Mutations in a minibinder against a right-handed beta helix protein

The target is the right-handed beta helix domain-containing protein from an Ignavibacteria bacterium, or possibly one domain of it.

Target sequence: MNAQSTLIVRVIIDRSITLQGVNKTNCVINGSTFVTAGKGIQINNAVTGVTIKRFTVQNFIGLNGNADGGIYAIGGNNNLLIESVIIQNNVGGSGFYANGPVNTVTLDSVVSSGHTSSARGIVIWNGLKENITI

Starting minibinder sequence: DDLPDLGLRFEVESVPLPQLPGPGPFAVLVRDGDRLYVLVYQPVFDEATGRYPLRPRPSEIPAEDAFPEVFERYAAEARAEVERYLAAQ

Backbone model:
């Protein structure tokens, strides 16, 4: 009997919350050949004040441009803090994408690396941007 | 495994361990205003639903107890619980 591991393949955030893993090495959000998740962490449109800490987001396949891949902030996601997060080894898409007008995005101790197939590491695009710290 | 009143949804998949580096024990903490929730990932297959539900712990932790060291202690305890489960398989 094969041992089974449960993967969290997508996280969707629709309220102003802090989401914190116990440590980034063990809190892994993983794309899978069995599920086309598209994006590892999605912050829904107009959700503000989100903090994401201590995760690894990896192995996503980007079929829908920058919106696929690691972390996708759909739009208007002001006061976003991402701290102590590894985004790695995605194919296509982007590691981190903040779309649309946004005020205050902080990436602290964030690694976006090892991506292939013309993937982008960090994309903050489409509209007025203010107070961006990386 | 669905937390719509926290605005949080997890999607999960079961895979053979040797195929991917599996996540270790998975426990997350959620702060929603002055409330703190501890969510312990249970890697036990539920045959009735065909899913691996993520189950919040029963403790909603008052804000006055949500100091960083208390937060980390709950995370460590949740991680240890999952590790004990995996070792028993």
């Amino acid at each position: 009997m094969n041992a089974q591991s449960t993967l969290i393949v997508r996280v969707i955030i629709d309220r102003s919350i802090t989401l914190q893993g116990v440590n980034k090495t063990n809190c892994v959000i993983n794309g899978s050949t069995f599920v086309t998740a598209g994006k590892g962490i999605q912050i829904n449109n107009a959700v503000t004040g989100v903090t994401i800490k201590r995760f690894t987001v990896q192995n996503f396949i980007g079929l829908n441009g920058n919106a696929d891949g690691g972390i996708y902030a759909i739009g208007g996601n002001n006061n976003l803090l991402i701290e102590s997060v590894i985004i790695q080894n995605n194919v296509g898409g982007s590691g981190f994408y903040a779309n649309g007008p946004v005020n205050t995005v902080t990436l602290d101790s964030v690694v976006s690396s090892g991506h292939t197939s013309s993937a982008r590491g960090i994309v903050i695009w489409n509209g007025l941007k203010e107070n961006i710290t990386i | 495994d669905d937390l719509p009143d926290l605005g949080l949804r997890f999607e999960v998949e079961s895979v053979p361990l040797p195929q991917l580096p599996g996540p270790g024990p998975f426990a997350v903490l959620v702060r929603d205003g002055d409330r703190l929730y501890v969510l312990v990932y249970q890697p036990v297959f539920d045959e009735a639903t065909g899913r691996y539900p993520l189950r919040p712990r029963p403790s909603e932790i008052p804000a006055e107890d949500a100091f960083p060291e208390v937060f980390e202690r709950y995370a460590a305890e949740a991680r240890a619980e999952v590790e004990r489960y995996l070792a028993a398989q």

All structures and binding effects here are computed, and none is measured.

The first design mutates the binder at two loop positions, V15→L/F26→A. V15 forms a backbone hydrogen bond with target S5 and rests on target L7, while F26 has no stable contact. Computed against the starting design, the pair is negative for binding. L15 only grazes target Q4, S5 and T6, and A26 stays clear of the target. Losing both interactions at position 15 may explain the drop.

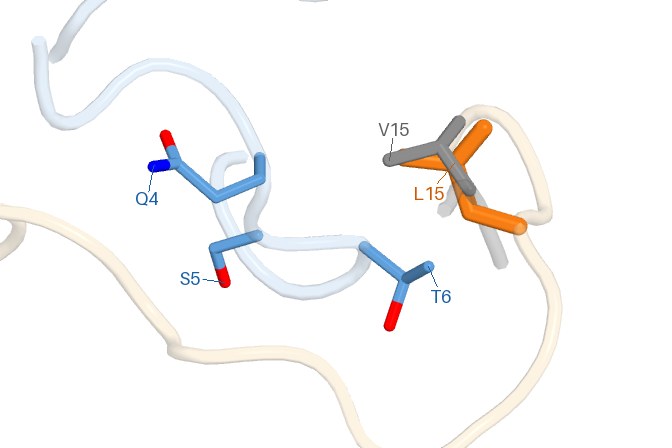
V15→L near target Q4, S5 and T6, with the old binder overlaid on the new pose, the old side chain gray, the new one orange and target residues blue. In every panel, a dashed line is a polar contact in that particular model; the text goes by what most predictions agree on, which may be fewer bonds.

P23→Y/F26→V replaces a proline that brushes target S5, T6 and N26, along with the same phenylalanine. Given these mutations, the binder is predicted to bind worse than the starting design. Y23 reaches target I8 and V26 reaches target L7, so added contacts do not account for the result. Both designs so far remove F26, which may help shape its loop.

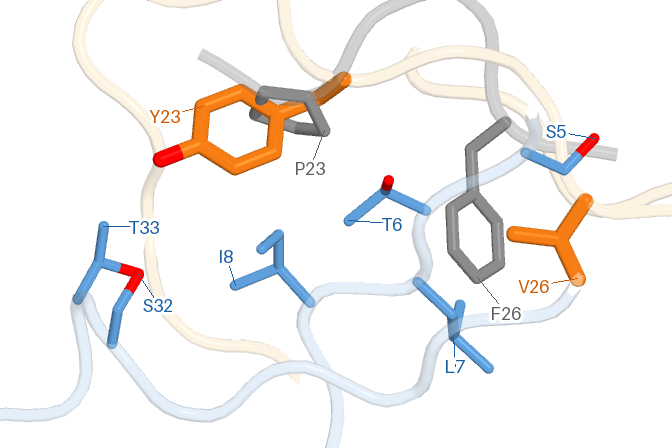
P23→Y/F26→V near target S5, T6, L7 and I8, with the old binder overlaid on the new pose.

G7→A/E13→H changes both ends of the binder's first strand. G7 pairs its backbone with target D14, and E13 does so with target L7 while leaning on target F34. The variant is predicted to be far looser than the starting design. It has no reliable placement on the target. Glycine allows backbone angles that alanine disfavors, so the strand pairing may suffer, though histidine could equally be responsible.

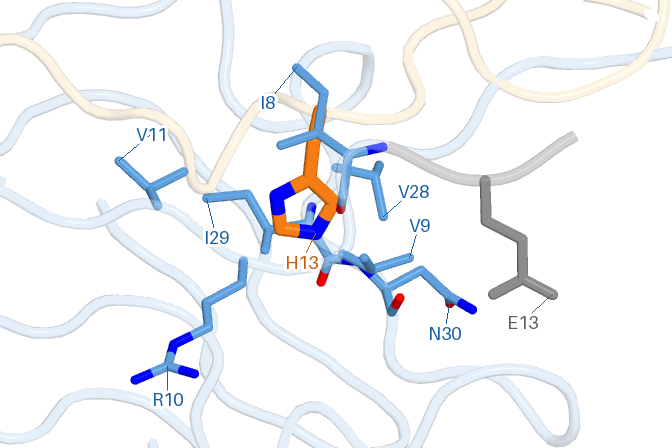
E13→H overlaid on the earlier pose, near target I8, V9, R10 and V11.

In F10→D/E72→Q, the first-strand phenylalanine lies against target I8 and V11, and the helical glutamate skims target V22. When you put these mutations into the binder, predicted affinity falls sharply. No dependable complex emerges. Aspartate is the likelier cause, since it brings a charge to a hydrophobic surface and is a poor strand former.

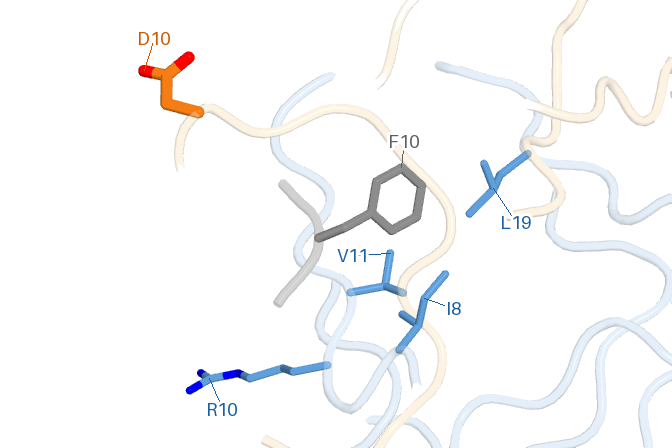
F10→D overlaid on the earlier pose, near target I8, R10, V11 and L19.

A27→V/Y41→F alters the second and third strands, where A27 lightly touches target V22 and C27, and Y41 lightly touches target L7. For this pair, predicted binding is higher, making it the best design so far. V27 now sits against target V22 and F41 against target I8. Adding methyl groups and removing a hydroxyl both plausibly suit these nonpolar neighbors, though their contributions cannot be separated.

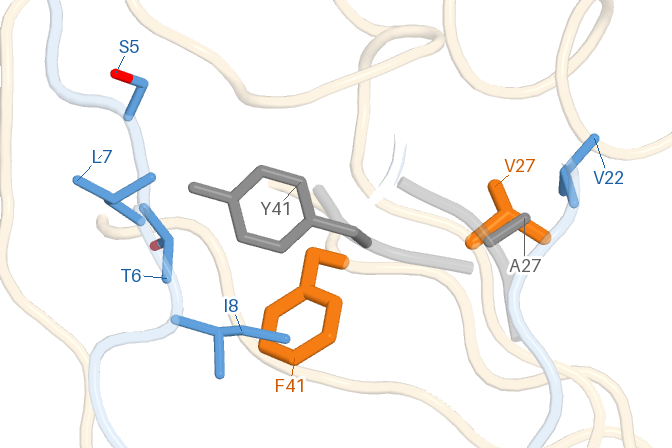
A27→V/Y41→F with target L7, I8 and V22.

P21→A/R31→D replaces a helical proline resting on target L7 and a second-strand arginine whose backbone bonds to target T18. Computed against the best design so far, the effect on binding is strongly negative. A21 meets target I8 and D31 keeps the backbone bond, but the binder shifts and its E11 loses a salt bridge and packing with target R10. The charge reversal or the loss of proline's rigidity could drive that shift.

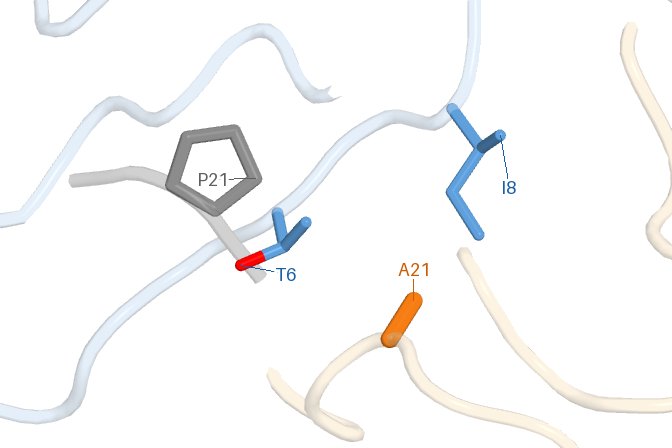
P21→A near target T6 and I8, with the old binder overlaid on the new pose.

G24→E/A75→R adds long, charged side chains at a loop glycine with no lasting contact and a helical alanine at the fringe of target V22. With them, the binder is predicted to bind better, and both are carried forward. E24 lies against target A3 and S5, while R75 brushes those residues and target V22. The binder also repositions: its V12 meets target V9, its E13 pairs with the backbone of target I8, and its F26 reaches target S5. The gain may come from this new seating as much as from either side chain.

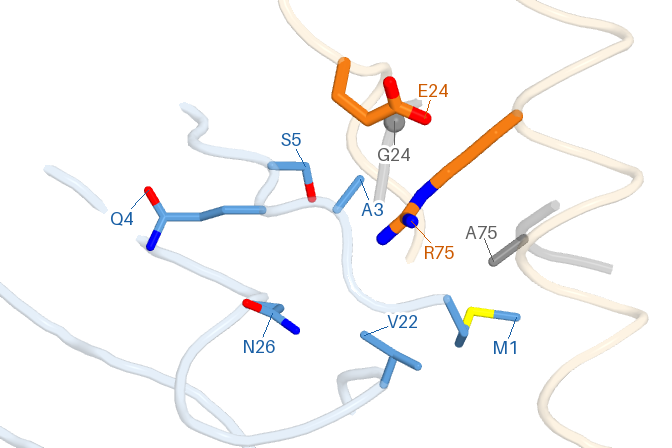
G24→E/A75→R with target A3, Q4, S5 and V22.

R31→E/R75→A removes the arginine paired with target T18 and the one just added near target A3, S5 and V22. This variant is expected to be much looser than the best design so far. Its position on the target is unresolved. Both acidic replacements at 31 accompany large predicted losses, suggesting that negative charge is unwelcome beside binder D32, although neither is tested alone.

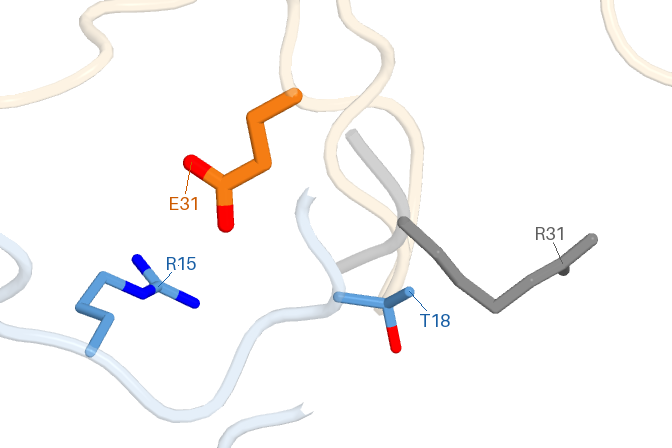
R31→E overlaid on the earlier pose, near target R15 and T18.

D5→E/P23→Y changes two loop residues: D5 only skims target R15, and P23 now has no persistent contact. With these in the binder, predicted affinity rises, and this becomes the best design so far. E5 still only skims target R15, and Y23 makes no stable contact. Binder V12 gains target L7, while binder E13 and L54 lose packing on target T33 and L7 respectively. The contacts offer no clear explanation. P23→Y also appeared in a design that fared worse, so its effect may depend on the accompanying mutations.

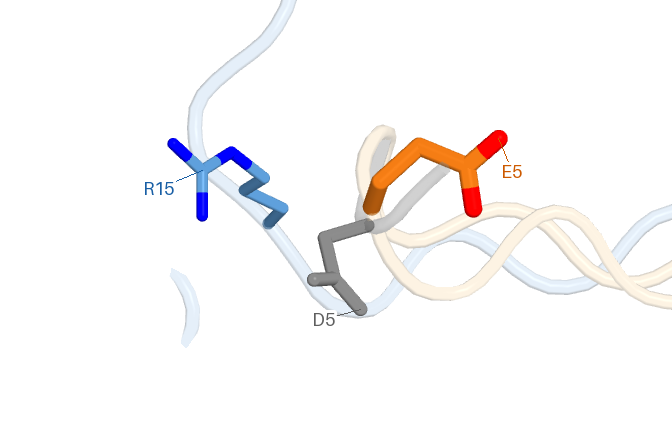
D5→E beside target R15.

L29→K/F41→Y replaces a second-strand leucine, backbone-bonded to target Q20, and restores the tyrosine where F41 now rests on target L7. For this combination, predicted binding is much lower. The binder finds no convincing pose. Both mutations add polarity, which could disturb either the interface or the packing of the binder's own sheet.

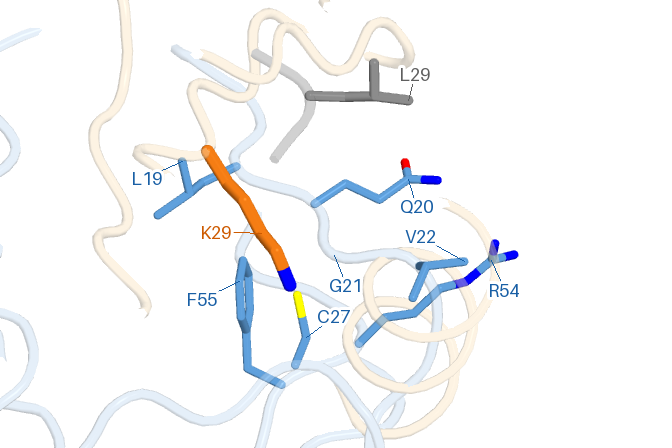
L29→K overlaid on the earlier pose, near target L19, Q20, G21 and V22.

L29→M/F41→Y changes the same residues, the partners of target Q20 and L7, with an uncharged side chain at 29. The computed effect is again strongly negative for binding. M29 keeps the backbone bond and packs against target Q20, while Y41 meets target T6 and I8. The binder slips toward its original strand pairing, with E11 bonding to target V9, E13 bonding to target L7, and V12 leaving both. The shared tyrosine is the natural suspect, although position 29 may also need leucine.

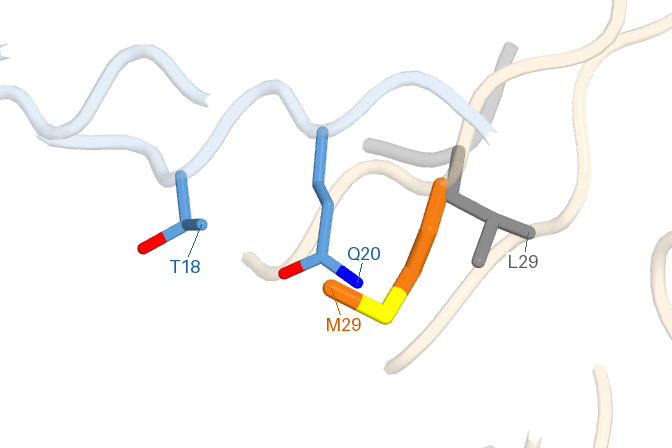
L29→M with target T18 and Q20.

E13→P/F26→A replaces a glutamate that pairs with and packs against target I8, and a phenylalanine now nestled among target S5, T6, L7, C27 and V28. Given this pair, the binder is expected to bind far worse. P13 touches target I8, T33 and F34 but loses the backbone bond, as fits a residue with no amide hydrogen. A26 retains only target L7, and binder V12 and V28 lose target L7 and L19 respectively. Broken pairing and an emptied hydrophobic site probably both contribute.

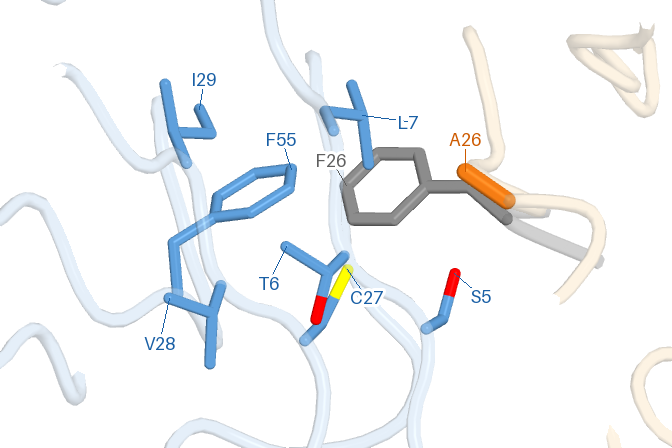
F26→A with target S5, T6, L7, C27 and V28.

V12→P/F26→N changes the strand valine lying on target L7 and V9, together with that same nestled phenylalanine. The variant is predicted to be far looser than the best design so far. P12 only grazes target I8, V9 and F34. N26 hydrogen bonds to the backbones of target S5 and N26 and still touches target L7. Those polar bonds apparently cannot make up for the lost ring and a proline in the pairing strand.

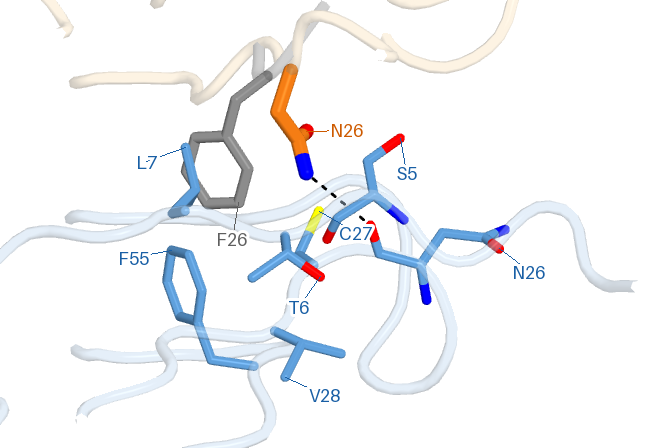
F26→N with target S5, L7, N26, C27 and V28.

In E11→Q/F71→Y, E11 has a backbone bond and a salt bridge to target R10 and packs against target R10 and F34, while helical F71 covers target G21 and V22. When you make these mutations, predicted affinity roughly holds, and they are not kept. Q11 preserves everything but the salt bridge, Y71 keeps only target V22, and binder R75 loses a hydrogen bond to the backbone of target A3. Pairing and packing at 11 thus seem to matter more than charge.

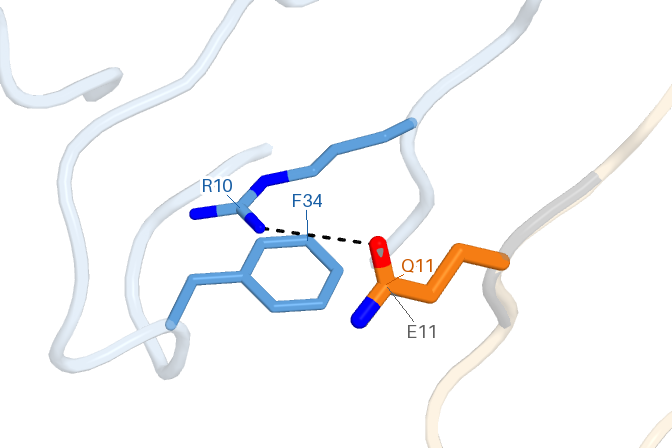
E11→Q with target R10 and F34.

L8→M/P68→A replaces a first-strand leucine resting on target I17 and a helical proline just within reach of target V22. For this pair, predicted binding is steady, so the best design so far stands. M8 contacts both target I17 and L19, A68 remains peripheral, and binder E5 gains a hydrogen bond to target R15. Methionine appears to be an adequate hydrophobic substitute, with no evident benefit from the extra contacts.

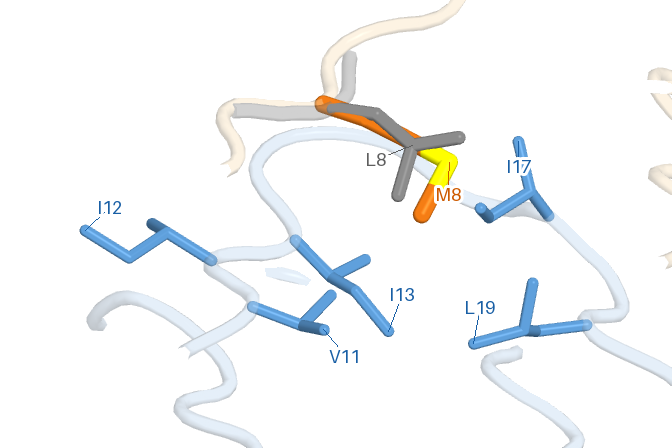
L8→M with target V11, I13, I17 and L19.

L6→V/R75→A shortens a loop leucine that brushes target R15 and I17, and the arginine bonded to the backbone of target A3. The computed result is negative for binding. V6 brushes the same residues, and A75 has no lasting contact. Losing the arginine's reach may matter, but its bond also disappeared in E11→Q/F71→Y without apparent cost, so the cause is uncertain.

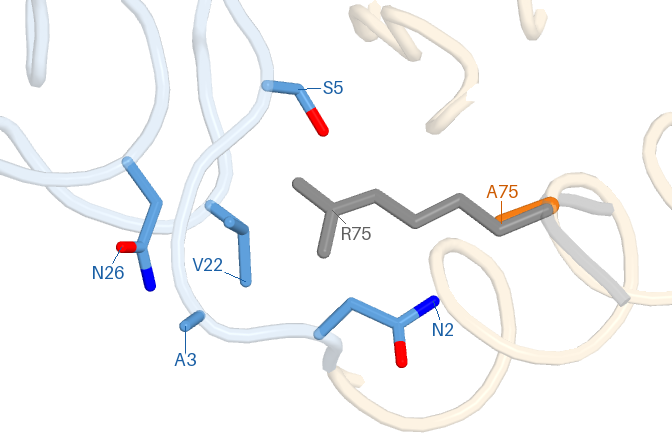
R75→A near target N2, A3, S5 and V22.

L17→A/R31→T changes a leucine that no longer holds onto the target, and the arginine that bonds to target T18 through its backbone and through a further hydrogen bond. With these mutations, the binder is predicted to bind worse. A17 stays clear, and T31 keeps the backbone bond and packs on target T18 but lacks the extra bond. Neighboring binder D32 loses its salt bridge to target R15 and its packing on target I17. Arginine may help position this end of the strand, with neutral threonine less disruptive than an acid.

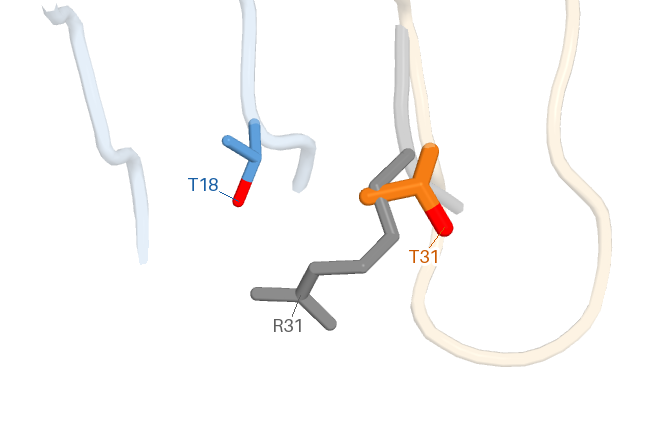
R31→T with target T18.

E5→A/L8→P replaces the glutamate at the edge of target R15 and the leucine on target I17. This variant is expected to be looser than the best design so far. A5 forms a backbone hydrogen bond to target R15, but P8 only skims target V11 through D14 and I17. Since methionine seems tolerated at 8, proline's short reach and constrained backbone are a plausible cause.

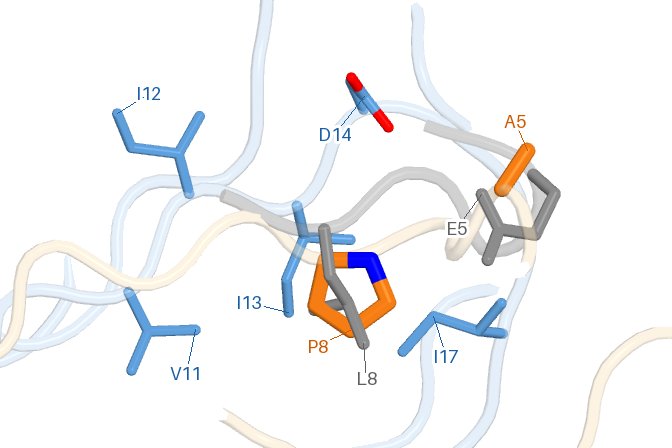
E5→A/L8→P with target V11, I12, I13, D14 and I17.

L6→Y/F41→M replaces the leucine bordering target R15 and I17 and the phenylalanine on target L7. Once these are in the binder, predicted affinity falls steeply. Y6 remains marginal, and M41 loses steady contact. Binder Y23 picks up target L7, but binder V12, E24 and F26 lose target L7, S5 and T6 respectively. Together with the tyrosine variants at 41, this suggests that a rigid, wholly nonpolar ring there supports the surrounding packing.

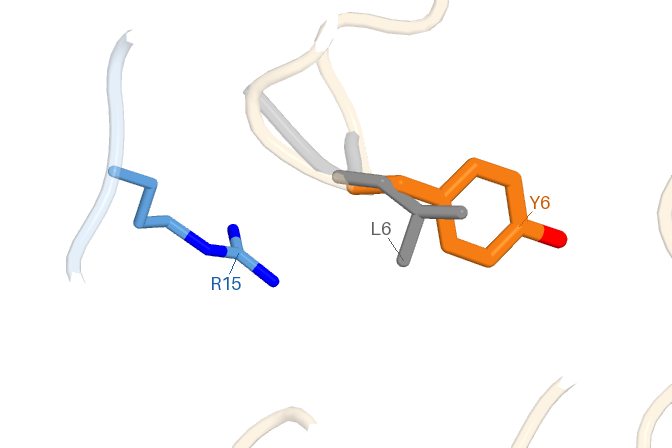
L6→Y beside target R15.

The best design overall carries D5→E/P23→Y/G24→E/A27→V/Y41→F/A75→R. It is predicted to bind far better than the starting design, with a confidently modelled interface.

Final sequence: DDLPELGLRFEVESVPLPQLPGYEPFVVLVRDGDRLYVLVFQPVFDEATGRYPLRPRPSEIPAEDAFPEVFERYRAEARAEVERYLAAQ

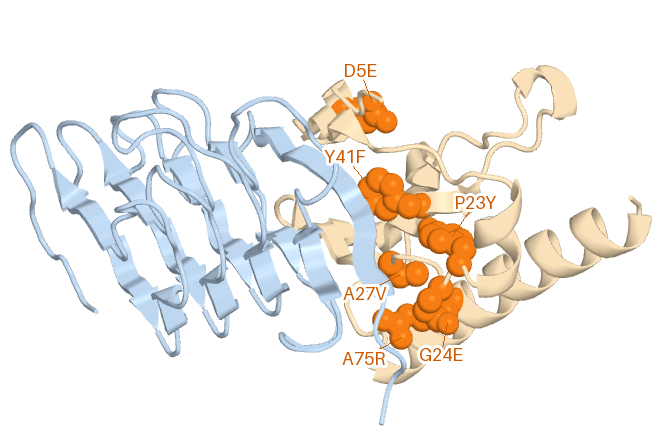
The final complex, with the target pale blue, the binder pale orange and side chains that differ from the start shown as orange spheres.

The predictions favor a binder that pairs backbones with two stretches of this target. Binder G7, R9, E11 and E13 bond to target D14, I12, R10 and I8, while binder L29 and R31 bond to target Q20 and T18. Hydrophobic side chains fill in around these bonds: binder L8 and V30 on target I17, F10 on target V9 and V11, V12 on target L7 and V9, and V28 on target L19 and F55. Phenylalanine is preferred at binder 26, among target S5 to L7, C27 and V28, and at binder 41, against target L7. Binder F67 and F71 cover target Q20 to V22.

At the edges, the predictions favor long polar side chains, with binder E24 and R75 near target A3, and binder R31 next to the D32 that forms a salt bridge with target R15. Methionine at binder 8, glutamine at 11 and tyrosine at 71 appear tolerated. The predictions disfavor proline at binder 8, 12 or 13, acids at 10 or 31, smaller residues at 26, tyrosine or methionine at 41, and the replacements tried at 6, 7 and 29. Because every design changes two residues, these preferences for individual positions remain inferences.